# Nanobody variants against 4-carboxymuconolactone decarboxylase

A helix-borne phenylalanine marked this site on the Flavobacteriaceae enzyme 4-carboxymuconolactone decarboxylase. Around it lay a leucine, an isoleucine and a scattering of charged residues. The binder was a nanobody, numbered sequentially along its chain, as was the target. All structures, and all gains, losses and ties, were computed rather than measured.

Target sequence: MVGEDTFDRGMYVRRTVLGDAHVDRANGNKNEFNTDFQEFISHYAWGEIWTRPGLPKHSRSLITLAMLIPLNKKAEFKMHVKAAFNNGVTKDEIKEVILQSGIYCGLPAANDAMHSAEEVFTDLGIEY

Starting nanobody: EVQLVESGGGLVQAGGSLRLSCVASGINVETYALAWYRQPPGNERDWVATIIGQQTFYADSVKGRFTVSRDNAKNTLYLQMNSLEPEDTATYYCWDVDDKIWGQGTLVTVSS

Predicted structure:
């Protein structure tokens, strides 16, 4: 696969999953220090992994949420909760991921994830 | 610069229907998280509906009666309101969830 094609496909997928508002804000924050990192993300995460046909984007969102819970990365988890709706993930499915994480990642991490998801729902105006 | 302009409000009798429009500029309605809120006279703004990606969410008070949708070619968000009740009387606002920008509002009055 040619790297140029992968970057362009990565940016397309990134916008599809995270939303244009997020990507535009990230692009607006690009500077000399962080540009290589942003290109790395677009090329490898979005261009190489998120484009693979082996799992639909819906499943990839669920997996991503599950992996972020034990990492204690609240900002990234919230971003992916919001992004999960773009990929057809439902509120009930997010609840199921957090419940499962309580078993395998521990209740403190799952509890924090529950609160973080509720913050996203509040930001979206959604009743829960 | 982001601007949201609502229209379509007016006086309608109970049981009637009305479609509100929110024409957006500076954003793409297809890819932004957008919502409708309403402010009844003398009260705070209440959430009505949100659209994000292909998913729509509704307040319990409007489920089954209201439908949010987009027209990407016109860059416009719609709120179709059916089976209107006097309790639906409010100023309706379009909200850009991502940029935290309100429209100016459009008044809906539902009479008995």
């Amino acid at each position: 696969m040619v790297g140029e094609d992968t970057f362009d496909r990565g940016m397309y997928v990134r916008r599809t999953v995270l939303g244009d508002a997020h990507v535009d804000r990230a692009n607006g924050n690009k500077n000399e220090f962080n540009t290589d990192f942003q290109e790395f993300i677009s090329h490898y995460a979005w261009g190489e992994i998120w484009t693979r046909p082996g799992l639909p984007k819906h499943s990839r969102s669920l997996i991503t949420l599950a992996m972020l819970i034990p990492l204690n990365k609240k900002a990234e988890f919230k971003m992916h909760v919001k992004a999960a709706f773009n990929n057809g993930v439902t509120k009930d499915e997010i609840k199921e991921v957090i419940l499962q994480s309580g078993i395998y990642c521990g209740l403190p991490a799952a509890n924090d994830a529950m609160h973080s998801a509720e913050e996203v729902f509040t930001d979206l105006g959604i009743e829960y | 610069e982001v601007q949201l302009v609502e229209s379509g409000g007016g006086l309608v009798q109970a049981g009637g229907s009305l479609r509100l429009s929110c024409v957006a500029s500076g954003i793409n309605v297809e890819t932004y998280a957008l919502a409708w809120y309403r402010q009844p006279p003398g009260n705070e703004r209440d959430w009505v509906a949100t659209i994000i990606g292909q998913q729509t969410f509704y307040a319990d008070s409007v489920k089954g009666r209201f439908t949010v949708s987009r027209d990407n070619a016109k860059n416009t968000l719609y709120l179709q309101m059916n089976s209107l009740e006097p309790e639906d009387t409010a100023t309706y606002y379009c909200w850009d969830v991502d940029d935290k920008i309100w429209g100016q509002g459009t008044l809906v009055t539902v009479s008995s």

At the start, the binder's CDR1 lay against target D20 and A21, and its CDR2 covered target F85, N86, L124 and I126. CDR3 reached target R25, K82 and L124, while framework W47 rested on target G125 to E127. Each variant was made from the baseline, the best design up to that point, and compared with it.

## T50->M, G53->W and A59->K

All three mutations were in CDR2. T50 had hydrogen-bonded to the backbone of target L124, the G53 backbone had bonded to target N86, and A59 had grazed target E127. The combination was predicted to reduce affinity sharply, and the starting design remained the baseline.

The complex could not be modelled reliably. Losing the threonine hydroxyl or crowding N86 with tryptophan could have been responsible, but no mutation could be singled out.

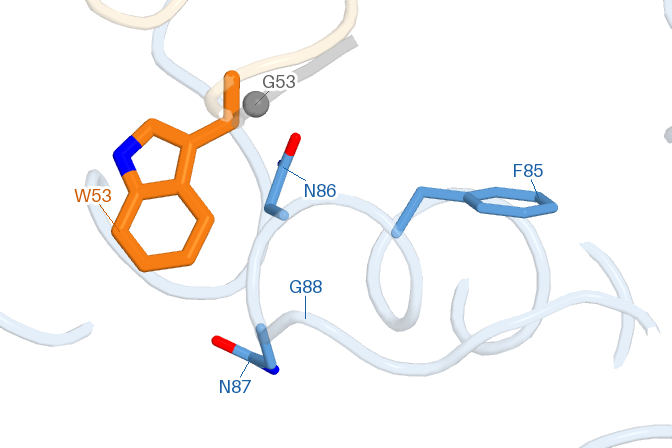
G53->W near target F85, N86, N87 and G88, with the old side chain gray, the new one orange and the target's residues blue. Here and below, any dashes link polar atoms that lie close in one sampled model; some don't hold up in repeat predictions, and the text doesn't count them.

## Q55->V

In CDR2, Q55 had hydrogen-bonded to the backbone of target F85 and V89. In the prediction, the variant underperformed the baseline and was dropped.

Valine lay against F85, but it was shorter and had no polar group to make those bonds. Nonpolar contact apparently did not compensate for them.

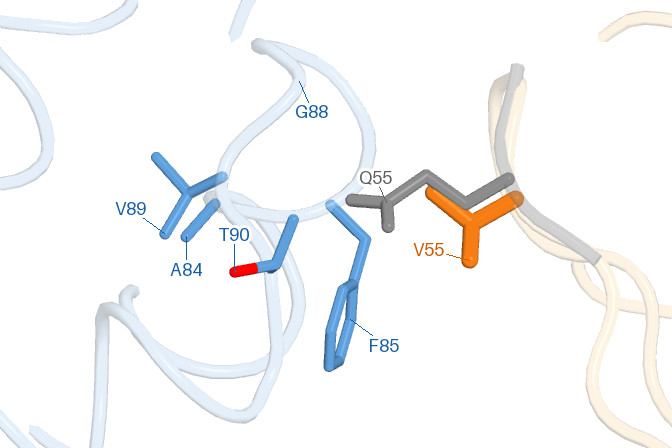
Q55->V near target F85, G88 and V89.

## T31->R

T31, in CDR1, had touched and hydrogen-bonded to target D20. The mutant looked like an improvement in predicted binding and became the baseline.

Arginine formed a salt bridge with D20, shared a backbone-to-backbone hydrogen bond with it, and lay against both D20 and target R15. Binder D98 and D99 lost their bonds to target R25, a cost that the new charge pairing probably outweighed.

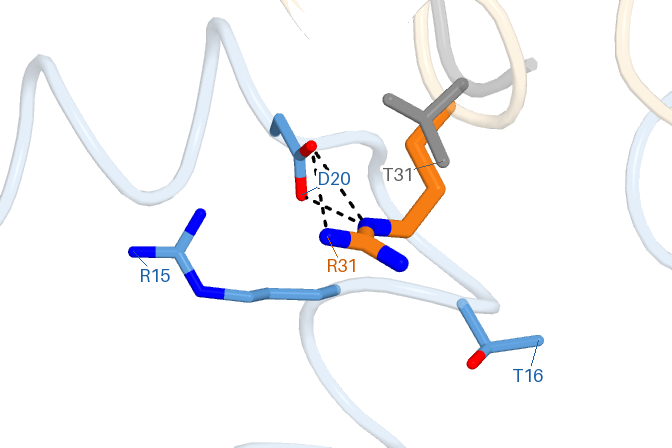
T31->R near target R15, T16 and D20.

## N28->F, V97->P and K100->R

N28 in CDR1 had brushed target D20. In CDR3, V97 had rested on target L124 and K100 had grazed target D123. Computationally the trio looked like a wash, and the baseline stood.

F28 stayed peripheral, P97 only skimmed D123 and L124, and R100 found no consistent partner. Binder T50 gained contact with target I126. Small effects may have cancelled, or none may have mattered much.

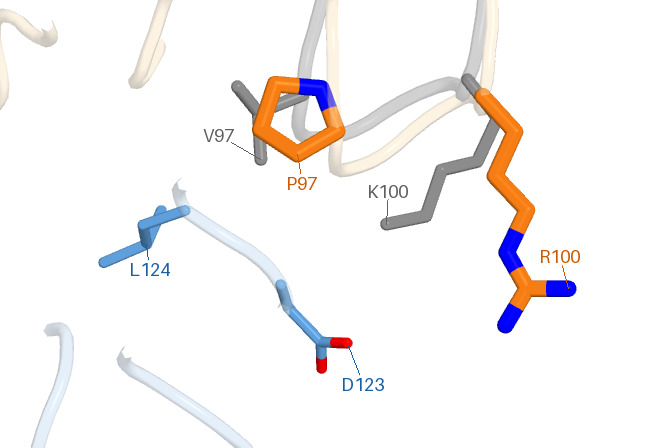
V97->P and K100->R near target D123 and L124.

## D98->Q

D98, in CDR3, had formed a salt bridge with target K82 and touched target A21. The variant was predicted to bind far worse and was discarded.

No dependable binding pose emerged. Glutamine is longer and neutral, so losing the charge that paired with K82 was a likely cause.

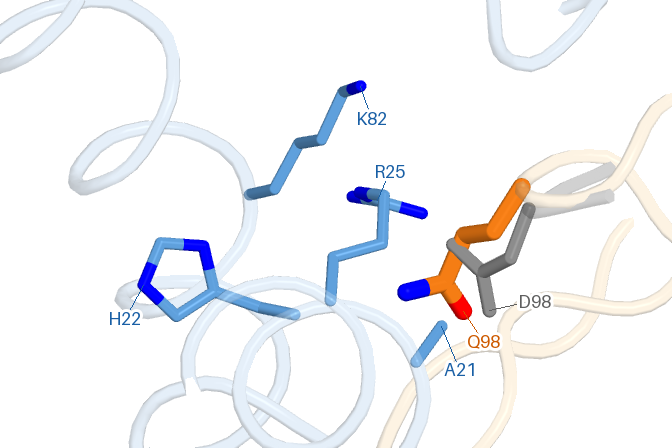
D98->Q near target A21, R25 and K82.

## N28->F, F57->Y and D99->N

F57, in CDR2, had nestled against target F85 and I126. Binder N28 and D99 had made only glancing contact, with target D20 and A21 respectively. This set caused a large drop in predicted affinity and was not kept.

Y57 retained both hydrophobic partners, touched target K91 and hydrogen-bonded to its backbone. F28 remained marginal, and N99 had no lasting contact. Elsewhere, binder Y32 bonded to target D24, binder Q54 bonded to the F85 backbone, and binder Q55 met target T90. However, Q55 lost its bond to target V89, and binder R31 left target R15. These mixed changes did not clearly explain so large a drop.

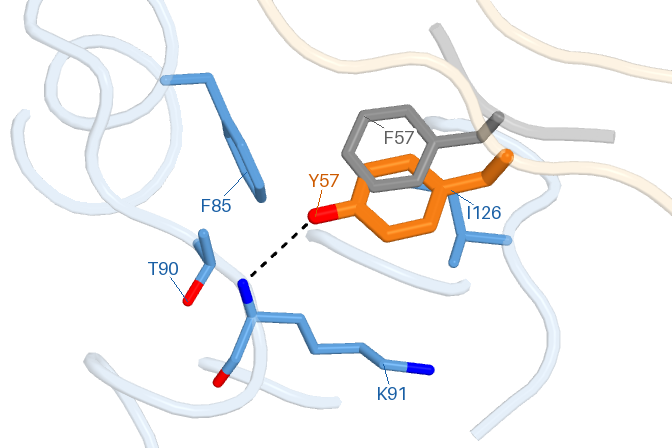
F57->Y near target F85, K91 and I126.

## G53->F, F57->H and K100->G

Binder G53 had bonded through its backbone to target N86, F57 had covered target F85 and I126, and K100 had brushed target D123. The modelled variant fell far short of the baseline and was set aside.

Its placement on the target was too uncertain to read contacts. Bulk at position 53 was again a suspect, but so was a more polar ring facing the hydrophobic patch.

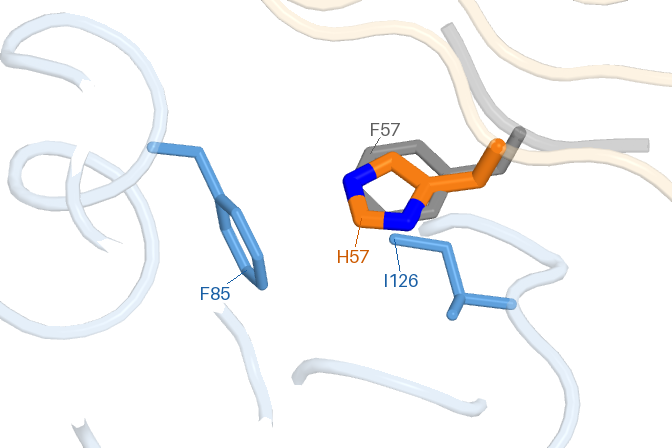
F57->H near target F85 and I126.

## F57->I

This mutation replaced the CDR2 ring that had lain against target F85 and I126. Predicted binding was about level, so F57 stayed.

Isoleucine kept both contacts, and binder I52 gained one with target N86. The patch seemed to accept a nonpolar side chain whether or not it was aromatic.

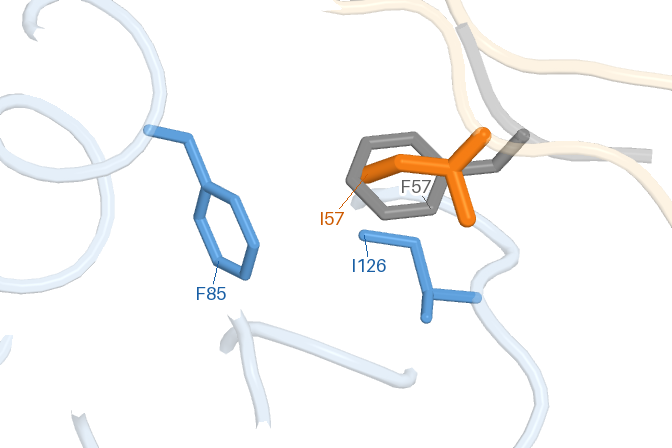
F57->I near target F85 and I126.

## R31->I

Binder R31 had touched target R15 and held target D20 through a salt bridge and a backbone hydrogen bond. In silico, the variant was a major downgrade, and arginine was retained.

Isoleucine touched only target G19, and a new bond from binder Y32 to the backbone of target A21 did not rescue it. Arginine, threonine and isoleucine ranked in that order, consistent with D20 favoring a charged partner, then a hydrogen-bonding one.

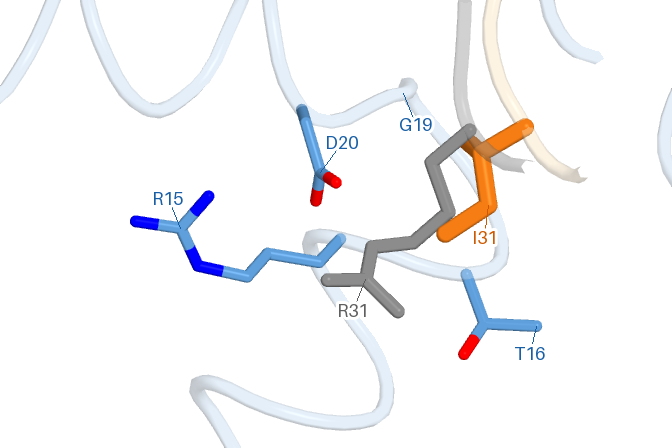
R31->I near target R15, G19 and D20.

## G53->N

G53, in CDR2, had used its backbone to hydrogen-bond to target N86. The variant was expected to bind worse and was not adopted.

Asparagine touched N86 and bonded to its backbone, so the contacts alone did not explain the loss. The loop may have needed glycine's small size or backbone freedom, which would also fit the poor results of the combinations carrying tryptophan or phenylalanine here.

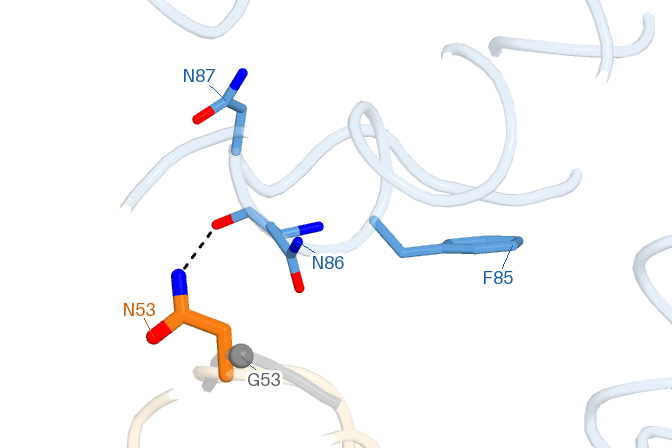
G53->N near target F85, N86 and N87.

## V97->N

V97, in CDR3, had made nonpolar contact with target L124. The mutation was predicted to enhance affinity and joined R31 in the baseline.

Asparagine kept the L124 contact and added a hydrogen bond to target D123. With target K82 also close, a small amide probably suited this polar spot better than valine or the proline tried earlier.

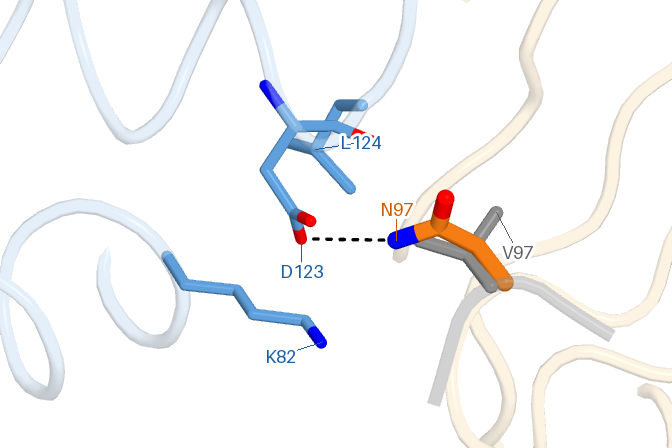
V97->N near target K82, D123 and L124.

## Y32->W, N97->D and D98->T

Y32, in CDR1, had rested on target D20 and A21. Binder N97 had bonded to target D123 and touched L124, while D98 had paired with target K82 and touched A21. The variant was computed to underperform the baseline badly and was dropped.

No trustworthy complex was obtained. Removing the D98 charge echoed the glutamine result, although the other mutations could also have contributed.

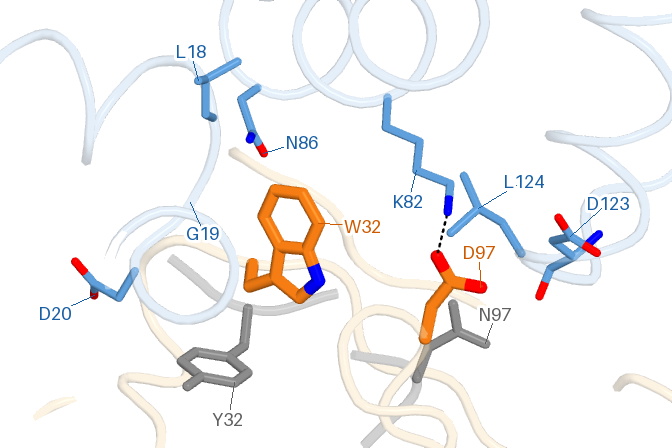
N97->D and Y32->W, with target residues including D20, K82, D123 and L124.

## Y32->K

Here the CDR1 tyrosine that had lain against target D20 and A21 was changed alone. The prediction was a large step backward, so the baseline held.

Lysine only grazed those residues and formed no salt bridge, despite target D20 and D24 nearby. Binder I52 also lost contact with target L124. An unpaired charge at the interface may have been costly.

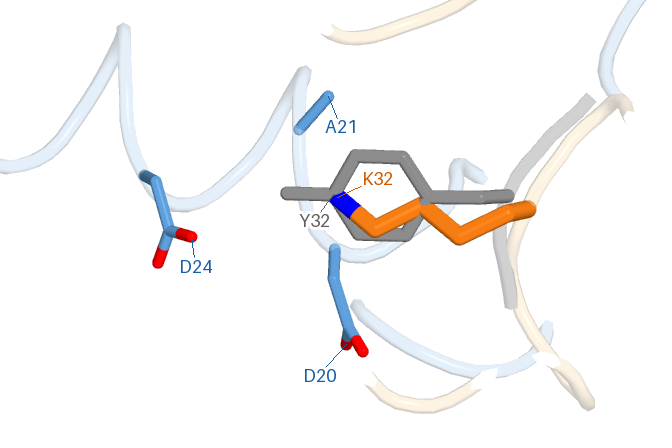
Y32->K near target D20, A21 and D24.

## Y32->A

Alanine removed the same ring from its place against target D20 and A21. The computed result was roughly a tie, and Y32 stayed.

A32 made no persistent contact. Binder N97 traded its earlier bond with target D123 for bonds to that residue's backbone and to target K82. The ring thus seemed dispensable, suggesting that the previous loss came from adding lysine more than from removing tyrosine.

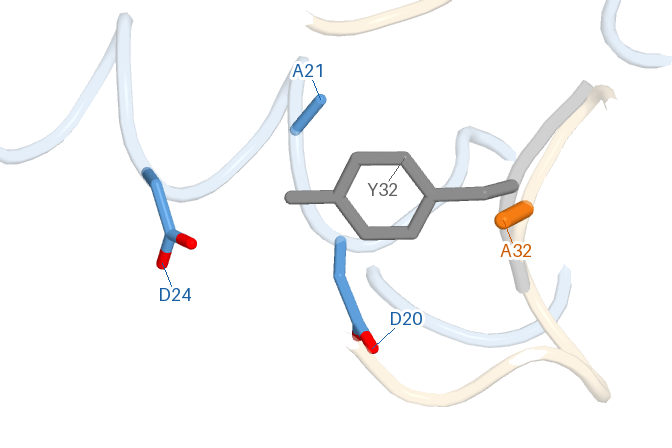
Y32->A near target D20, A21 and D24.

## V29->I, A33->T and Y58->L

In CDR1, V29 had lacked regular target contact and A33 had skimmed target K82 and L124. Y58, in CDR2, had brushed target E127. The variant was predicted to bind better, and all three mutations entered the baseline.

The new residues were just as peripheral as the old. Binder Q55 exchanged packing against target F85 for a hydrogen bond to its backbone and contact with target G88, while binder N97 left target L124. An indirect adjustment of the loops was plausible, but the gain could not be assigned to any one mutation.

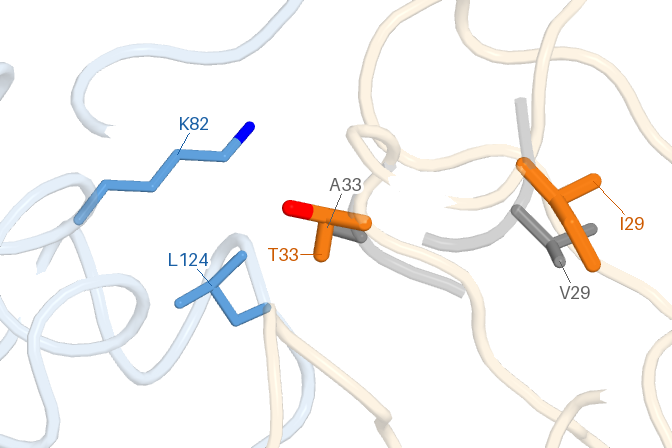
A33->T and V29->I, shown with target K82 and L124.

## D98->S

Binder D98 had still been touching target A21 and forming its salt bridge with target K82. Predicted affinity fell, and aspartate was kept.

Serine only brushed target A21 and R25, with no bridge to K82. Every variant that neutralized this position fared worse, pointing to the charge as the important feature.

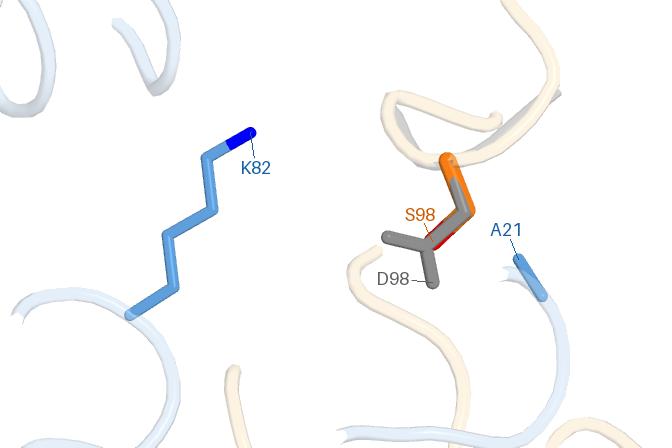
D98->S near target A21 and K82.

## N97->D

In this baseline, binder N97 had hydrogen-bonded to target K82 and to the backbone of target D123. The modelled variant underperformed the baseline and was not carried forward.

Aspartate formed a salt bridge with K82, but the bond to the D123 backbone disappeared, as did a salt bridge between binder K100 and D123. Unlike asparagine, a carboxylate cannot donate a hydrogen bond, and it may also have repelled D123.

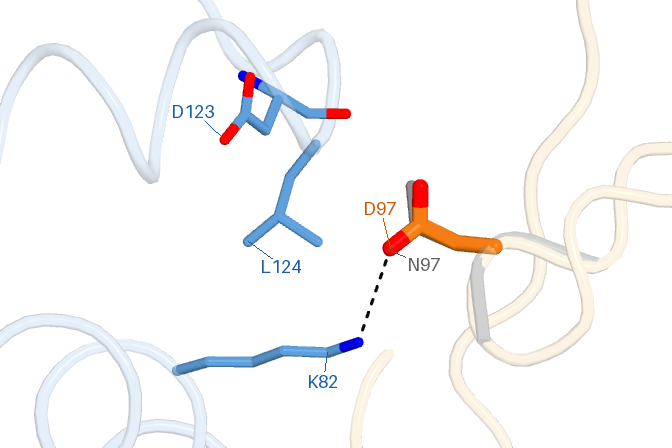
N97->D near target K82, D123 and L124.

## The best design

The best design carried V29->I, T31->R, A33->T, Y58->L and V97->N. It was predicted to bind far better than the starting nanobody, with a confidently modelled interface.

Final nanobody: EVQLVESGGGLVQAGGSLRLSCVASGINIERYTLAWYRQPPGNERDWVATIIGQQTFLADSVKGRFTVSRDNAKNTLYLQMNSLEPEDTATYYCWDNDDKIWGQGTLVTVSS

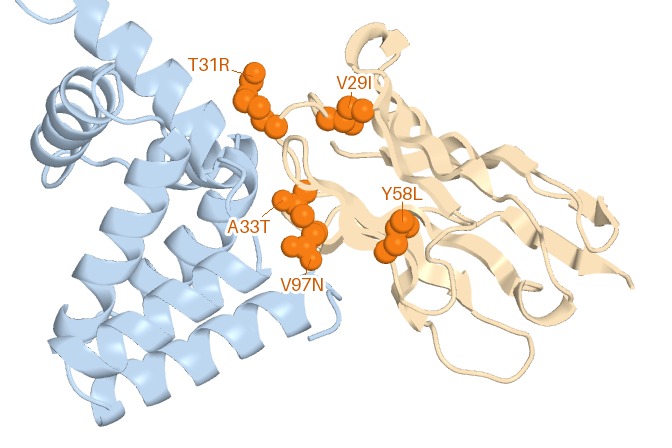
The final complex, with the target pale blue, the binder pale orange and the side chains that differ from the start as orange spheres.

## What the predictions favored at this site

The predictions favored matched charges: arginine at binder position 31 for target D20, and aspartate at 98 for target K82. At 97, between target K82 and D123, they favored a neutral amide able to both donate and accept hydrogen bonds. In CDR2, they favored glycine at 53 beside target N86, glutamine at 55 to reach the backbone of target F85 and V89, and phenylalanine or isoleucine at 57 against target F85 and I126.

Binder I29, T33 and L58 were supported only as a group. Binder W47, T50, I52, D60 and K100 also contacted the target in the final model, but none was varied alone.

The changes to avoid, by these predictions, were isoleucine at 31, lysine at 32, added bulk at 53, valine at 55, a negative charge at 97 and a neutral residue at 98. A new hydrogen bond or salt bridge did not ensure better predicted binding, particularly when established ones were lost along the way.